The target is a KH domain-containing protein from Archaea.

Target sequence: MIHIKVPAERVGVIIGNKGVTKKTIEERSGTTIRIDSESGSIEIESLDPIGEMNAGEVIKAIGRGFSEENAFRLLDDETLVSDIIDLSKIFTTQKDIMRIKGRIIGKDGRAREVIENLSDVKISVYGKTIGIIGAIERVEIARRAIGMLIDGAPHGAVYSYLEKQRRE

Starting minibinder sequence: MYVLPGADDLTPDSRAFAVRLARFLAEYFENNPTTKRQQVVMSFKLKRLLEDKTKQNGSPRRVEARYAGGVLTVSFTPV

Predicted starting complex, target first:
Amino acid sequence: MIHIKVPAERVGVIIGNKGVTKKTIEERSGTTIRIDSESGSIEIESLDPIGEMNAGEVIKAIGRGFSEENAFRLLDDETLVSDIIDLSKIFTTQKDIMRIKGRIIGKDGRAREVIENLSDVKISVYGKTIGIIGAIERVEIARRAIGMLIDGAPHGAVYSYLEKQRRE
Amino acid sequence: MYVLPGADDLTPDSRAFAVRLARFLAEYFENNPTTKRQQVVMSFKLKRLLEDKTKQNGSPRRVEARYAGGVLTVSFTPV
């Protein structure tokens, strides 16, 4: 059994309209999911630990701000992983966290979009975390690019790095 | 087959969880055709779950997981 805690405001997305999202996760992963909507505590149970791992990955991705569509890719494609950068482990002030989130998103979401396209990942900026979904090699490249932004590198340098790593 | 270097220092709940998942995954690799890429991806997912579990239990560990030569190695070191 796997236990996950998500922000309570994300529970509605995990359950979905008339419970359809939760039911879909359960069916496709072979799991039973119990949700405490008030606390955001989620228990995932299965006779198959692989199913528990897969359902857990989807639930954590939704909890970190990914859309249902992007999170479900983790069930559809066995080559995909998710990774989380916890900004609260790097920065001690909310002001610094908000500044870095702003750098990663960019004006009108432009920086995030460029990073996503050049590294072939999906990025979620939610709360104090940066989530990344993609093929494991692409996630590592994107994580490094985000690390460069955290360290204060200009966006042009980050984009140049990503263009050198881009698959052709 | 699997080995868990550093698992003896885990909390009992974390150790039981690690043994359950590592044993299952090792048996899965032995009994099913898998590519090396599939093994790397599944090992990465295992590492993340175990890191989260140890943090959740108040004794966080850095986890590395690798499948090679028919052996799943999952190592735990203090953060």

All structures and outcomes described here are predictions, and none rests on a binding measurement.

## Trial 1: K55E

The mutation K55E, in helix 2 of the binder, is predicted to be tolerated, leaving the design about level with its parent. Lys55 lies close to the like charge of the target's Lys89. Glu55 forms a salt bridge with that lysine but sits near the target's Asp86, so one repulsion probably replaces another. The starting design remains the parent.

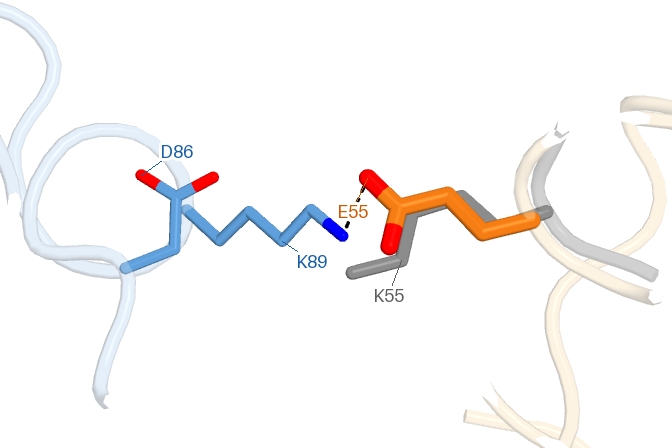
K55E beside the target's Asp86 and Lys89, with the old side chain in gray, the new one in orange and target residues in blue. In every panel, a dashed line is a polar contact in that particular model; the text counts only contacts that most of the models share.

## Trial 2: R37G and F44H

Together, R37G and F44H in helix 2 are predicted to be harmful. In the parent, Arg37 forms a salt bridge with the target's Glu137, and Phe44 rests against the target's Val81 and Ile136. The variant cannot be placed reliably on the target, so its contacts are unknown. Glycine removes a charge and tends to loosen a helix, while histidine is a more polar partner for a hydrophobic patch. Either could be responsible, and neither is kept.

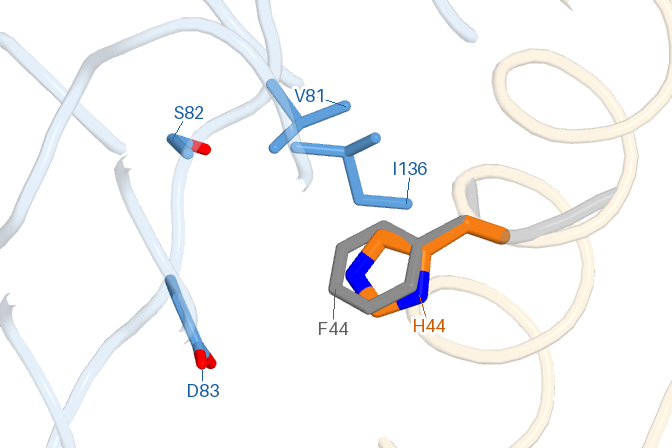
F44H, with the variant laid onto the parent's pose, near the target's Val81, Ser82, Asp83 and Ile136.

## Trial 3: V40R

V40R, also in helix 2, is predicted to be highly advantageous. Val40 only grazes the target's Ile136, whereas Arg40 lies against it and forms a salt bridge with the neighboring Glu137. Arginine seems to suit this site because its hydrocarbon stem can cover a nonpolar residue while its charged tip reaches an acid. Elsewhere, the binder's Lys45 gains a salt bridge with the target's Glu57 and contact with Val81, and the binder's Gln56 loses a hydrogen bond to the target's His3. This variant becomes the parent.

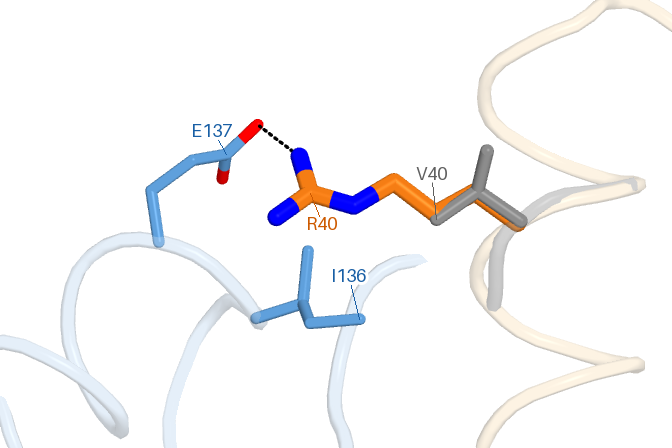
V40R with the target's Ile136 and Glu137.

## Trial 4: L46K

Placing a lysine in helix 2 through L46K is predicted to be severely damaging. Leu46 makes only light contact with the target's Met53. Lys46 instead meets the target's Ile50 and pairs with its Glu78, and the binder sits differently on the surface. A plausible reading is that the original arrangement cannot accommodate a charge at this nonpolar spot, and that the new salt bridge is poor compensation. Leu46 stays.

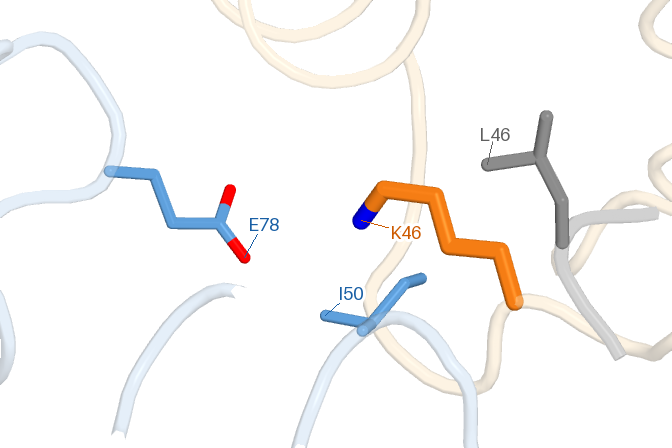
L46K, with the parent laid onto the new pose, beside the target's Ile50 and Glu78.

## Trial 5: F44Y

F44Y adds a single hydroxyl to helix 2 and is predicted to be harmful. Like phenylalanine, Tyr44 covers the target's Val81 and Ile136, and it adds a hydrogen bond to the target's Asp83. The contacts alone do not explain the loss, although stripping water from the hydroxyl and the acid may cost more than their bond returns. The parent keeps Phe44.

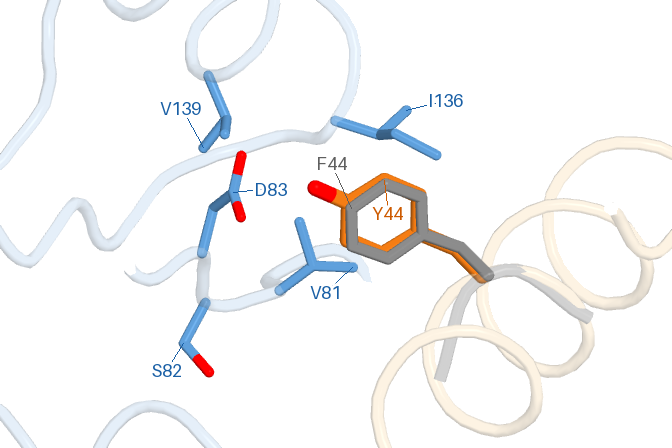
F44Y among the target's Val81, Ser82, Asp83, Ile136 and Val139.

## Trial 6: Q38E and T77F

The combination of Q38E in helix 2 and T77F in strand 3 is predicted to be very harmful. Gln38 lies against the target's Glu78 and hydrogen-bonds to it, whereas Glu38 confronts it with another negative charge. Binder position 77 has no consistent contact with the target as either threonine or phenylalanine. Repulsion is the visible explanation, but an effect of Phe77 on the binder's own fold cannot be excluded. Both mutations are dropped.

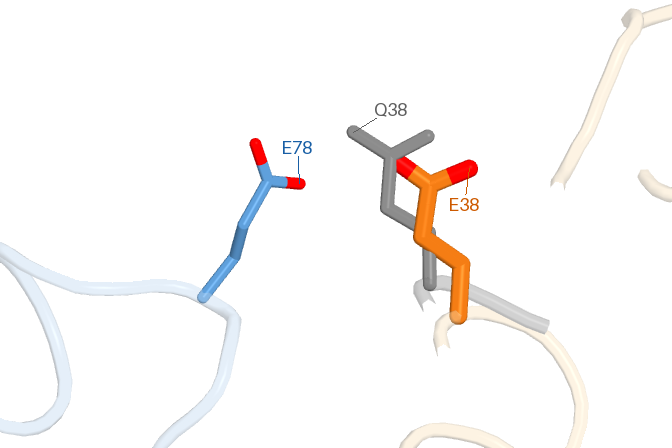
Q38E next to the target's Glu78.

## Trial 7: R20K and K45Q

R20K in helix 1, made along with K45Q in helix 2, is predicted to be strongly damaging. The parent's Arg20 forms a salt bridge with the target's Glu52. Its Lys45 lies across the target's Glu57 and Val81, pairing with the acid and donating a hydrogen bond to the backbone of the target's Leu80. No dependable model of the variant complex emerges, and this trial alone cannot divide the blame. The parent is unchanged.

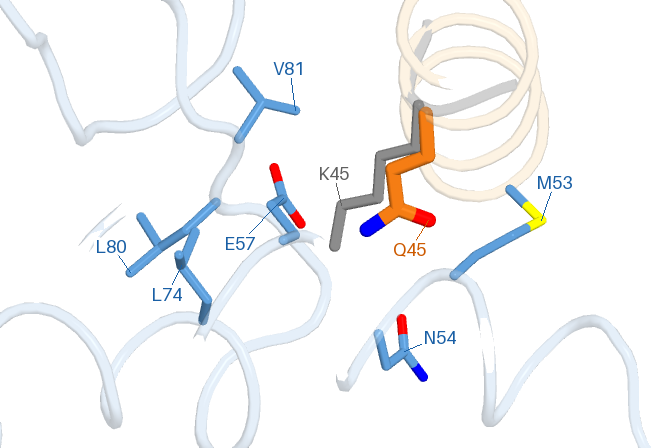
K45Q, with the variant laid onto the parent's pose, among the target's Met53, Asn54, Glu57, Leu74, Leu80 and Val81.

## Trial 8: R37K

The charge-preserving mutation R37K, in helix 2, is predicted to be damaging. Both side chains touch the target's Thr79, but only arginine forms the salt bridge with its Glu137. Positive charge alone appears insufficient here, perhaps because the bridge needs arginine's longer reach and broad guanidinium group. A new contact between the binder's Lys55 and the target's Lys89 does not make up the difference, and Arg37 is retained.

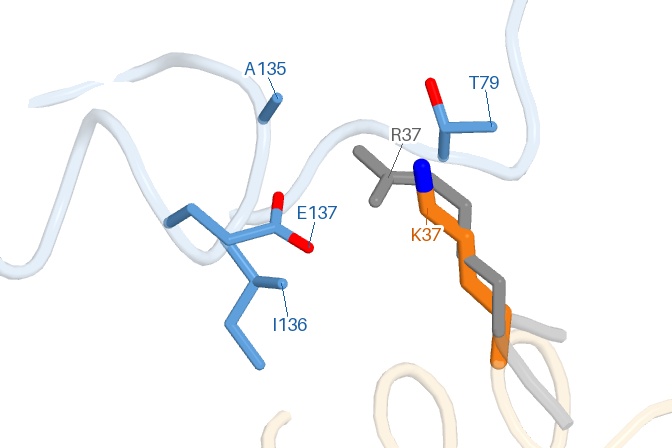
R37K with the target's Thr79, Ala135, Ile136 and Glu137.

## Trial 9: K45Q

On its own, K45Q is predicted to be very harmful. As in trial 7, the binder has no reliable placement, so this helix 2 mutation suffices for a large loss without R20K. Glutamine is shorter than lysine and neutral, and it probably cannot reproduce the combined hold on the target's Glu57, Val81 and Leu80 backbone. Lys45 stays.

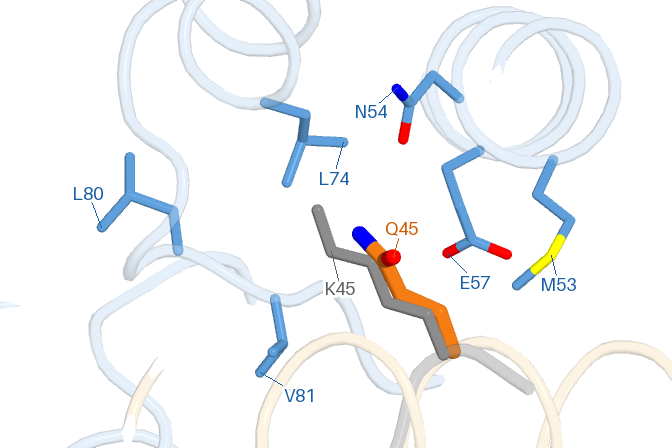
K45Q with the target's Met53, Asn54, Glu57, Leu74, Leu80 and Val81.

## Trial 10: L21Y

In helix 1, L21Y is predicted to be very helpful. Leu21 touches only Pro49 of the target. Tyr21 keeps that contact, extends to the target's Ile2, and hydrogen-bonds to its Glu52 and the backbone of its Met1. The gain probably comes from a larger side chain whose polar tip reaches partners unavailable to leucine.

Some contacts are given up in exchange. The binder's Phe17 leaves the target's Ile2, and the binder's Arg20 and Lys45 lose their salt bridges to the target's Glu52 and Glu57, respectively. Tyr21 thus appears to take over work done by its helix 1 neighbors. The variant, carrying V40R and L21Y, is the new parent.

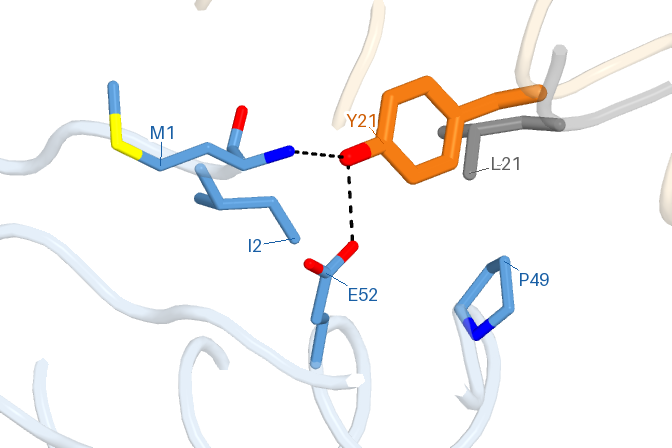
L21Y with the target's Met1, Ile2, Pro49 and Glu52.

## Trial 11: R48D

Reversing a charge in helix 2 with R48D is predicted to be harmful. In this parent, Arg48 forms salt bridges with the target's Glu57 and Asp83, lies against its Ser82 and Asp83, and hydrogen-bonds to the serine's side chain and backbone. Asp48 trades these for a salt bridge with the target's Lys60 and brings a negative charge close to Asp83. That repulsion and the lost bonds probably outweigh the gains, which include a restored bridge from the binder's Lys45 to the target's Glu57. The mutation is not kept.

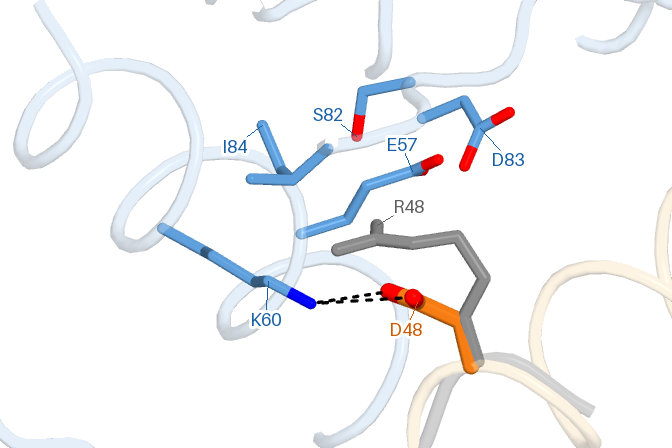
R48D among the target's Glu57, Lys60, Ser82, Asp83 and Ile84.

## Trial 12: M42I

M42I, in helix 2, is predicted to be harmless but of no benefit. Met42 rests on the target's Ile50, while Ile42 merely brushes its Met53. The binder's Leu25 now contacts both of those target residues, which suggests that one nonpolar side chain can stand in for another on this patch. The parent keeps Met42.

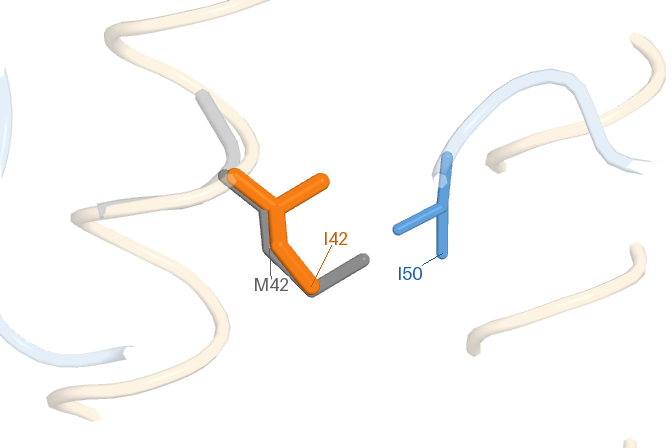
M42I beside the target's Ile50.

## Trial 13: R48K

The helix 2 mutation R48K is predicted to be tolerated, with little change either way. Lys48 preserves arginine's salt bridge with the target's Glu57 and its hydrogen bonds to the target's Ser82, but no longer engages Asp83. The binder's Phe24 also loses touch with the target's Ile50. Read alongside R48D, this suggests that pairing with Asp83 is optional, whereas facing it with an acid and abandoning Ser82 is costly. The parent stands.

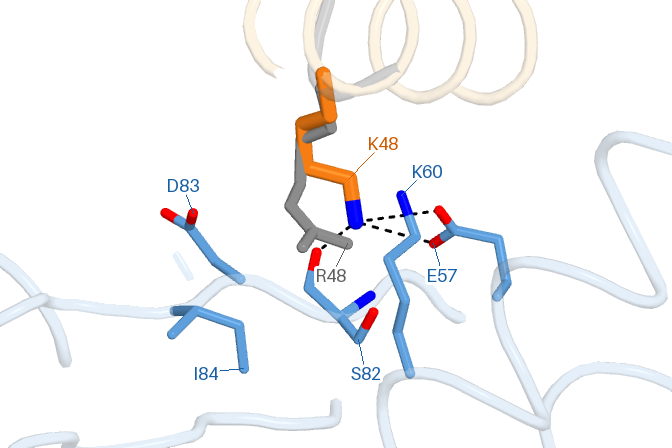
R48K among the target's Glu57, Lys60, Ser82, Asp83 and Ile84.

## Trial 14: R48N and K55E

Made together in helix 2, R48N and K55E are predicted to be advantageous. Of arginine's contacts, Asn48 retains only the hydrogen bond to the backbone of the target's Ser82. Lys55, here paired with the target's Asp86 and close to its Lys89, gives way to a glutamate that pairs with Lys89 and lies close to Asp86. Meanwhile, the binder's Lys45 regains its bonds to the target's Glu57 and Leu80 backbone, and the binder's Val41 reaches the target's Ile136.

Removing Arg48 may free Glu57 to pair with Lys45, although the same bridge returns with R48D and does not rescue it. K55E alone was neutral in an earlier parent and R48N is untested alone, so the credit belongs to the pair. Both are carried forward.

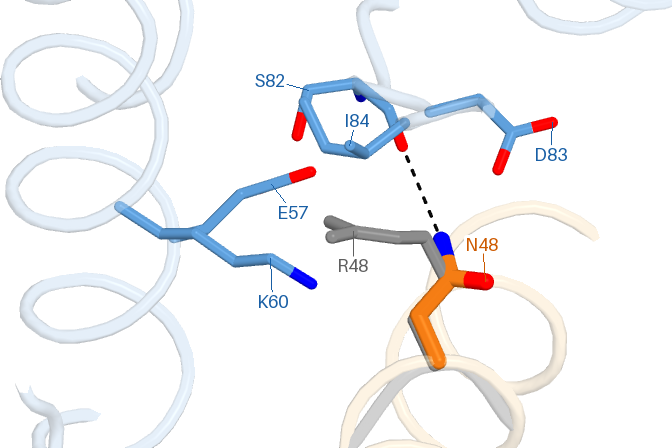
R48N among the target's Glu57, Lys60, Ser82, Asp83 and Ile84.

## Trial 15: Y21R

Y21R, in helix 1, is predicted to be harmless, with no net gain. Arg21 gives up tyrosine's contacts with the target's Met1, Ile2, Pro49 and Met53, and replaces the hydrogen bond to its Glu52 with a salt bridge. The binder's Lys45 picks up contact with Met53. Tyrosine and arginine both engage Glu52 and leucine does not, so reaching this acid may be what matters most here. Tyr21 remains in the parent.

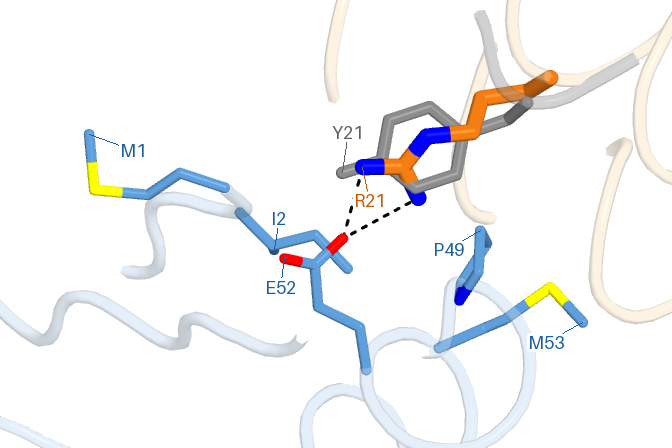
Y21R with the target's Met1, Ile2, Pro49, Glu52 and Met53.

## Trial 16: V41A

Trimming a helix 2 side chain with V41A is predicted to be tolerated, leaving the design about where it was. Val41 touches the target's Thr79, Val81 and Ile136, while Ala41 reaches only Thr79. The binder's Gln38 also loses its hydrogen bond to the target's Glu78, and its Lys45 the bridge to the target's Glu57, though the binder's Glu55 is no longer close to the target's Asp86. These contacts do not readily explain why so little changes. Val41 is retained.

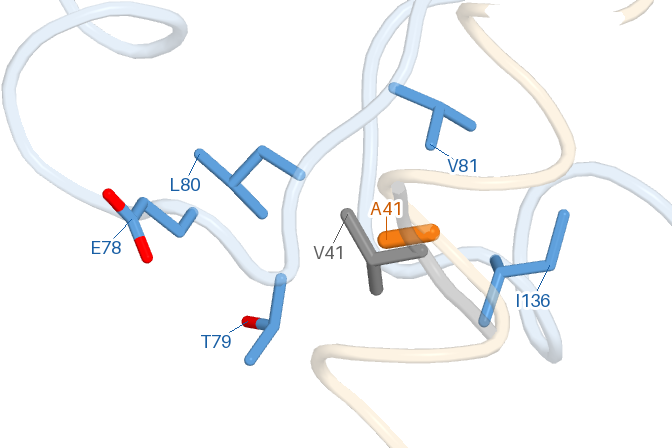
V41A with the target's Glu78, Thr79, Leu80, Val81 and Ile136.

## Trial 17: Q38K

The effect of Q38K, in helix 2, is predicted to be neutral. Lys38 lies against the target's Glu78 as glutamine does, with a salt bridge in place of the hydrogen bond. The two interactions seem to be worth about the same, as can happen when water screens a charge pair. The parent keeps Gln38.

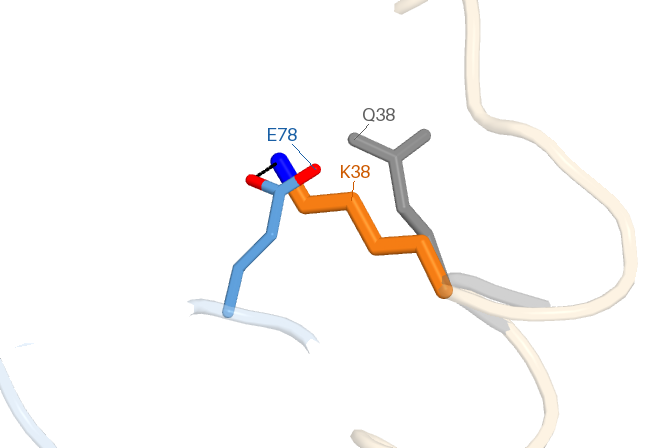
Q38K next to the target's Glu78.

## Trial 18: S59N

S59N, in a binder loop, is predicted to be harmless and to bring no advantage. Neither serine nor asparagine makes a lasting contact with the target, which probably accounts for the indifference. The mutation is not carried forward.

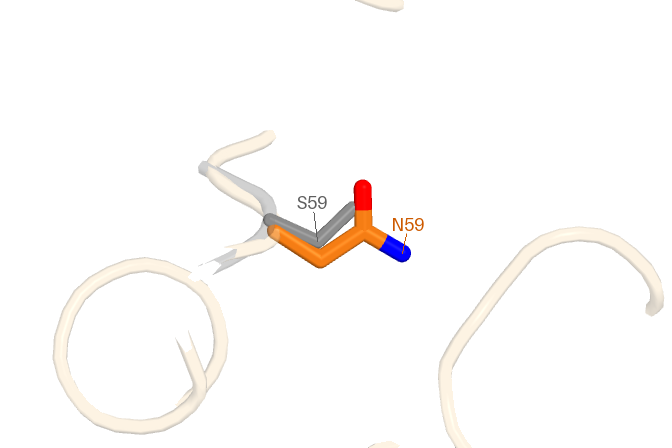
S59N, with no target residue near enough to be drawn.

## The resulting design

The best design overall is that of trial 14, which carries L21Y, V40R, R48N and K55E. It is predicted to bind far better than the starting design, and its interface is modelled with confidence.

Final sequence: MYVLPGADDLTPDSRAFAVRYARFLAEYFENNPTTKRQQRVMSFKLKNLLEDKTEQNGSPRRVEARYAGGVLTVSFTPV

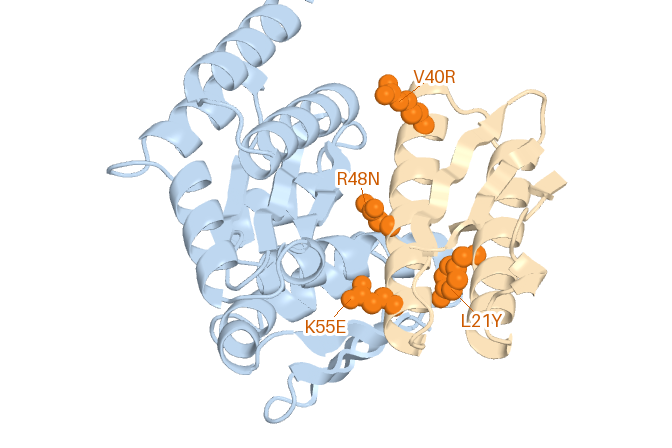
The whole final complex, with the target in pale blue, the binder in pale orange and the side chains that differ from the start as orange spheres.

## What the target asks of a binder

The predictions favor a binder whose helix 2 covers the target's nonpolar patches and reaches the adjacent acids with long basic side chains. Arginine is preferred at binder positions 37 and 40, where both pair with the target's Glu137 and Arg40 also reaches its Glu140 in the final model. Phenylalanine at 44 suits the target's Val81 and Ile136, lysine at 45 suits its Glu57 and Leu80 backbone, and leucine at 46 suits its Met53. On helix 1, position 21 does best with a long side chain that can bond to the target's Glu52, either tyrosine or arginine. Asn48 and Glu55 are favored as a pair.

The binder has some latitude, accepting lysine at 38, alanine at 41, isoleucine at 42 and asparagine at 59. The predictions argue most strongly against glutamine at 45 and lysine at 46, and also against aspartate at 48. Glutamate at 38 is suspect, though it was tried only in combination. Even the conservative exchanges to lysine at 37 and tyrosine at 44 are predicted to weaken binding and are best avoided.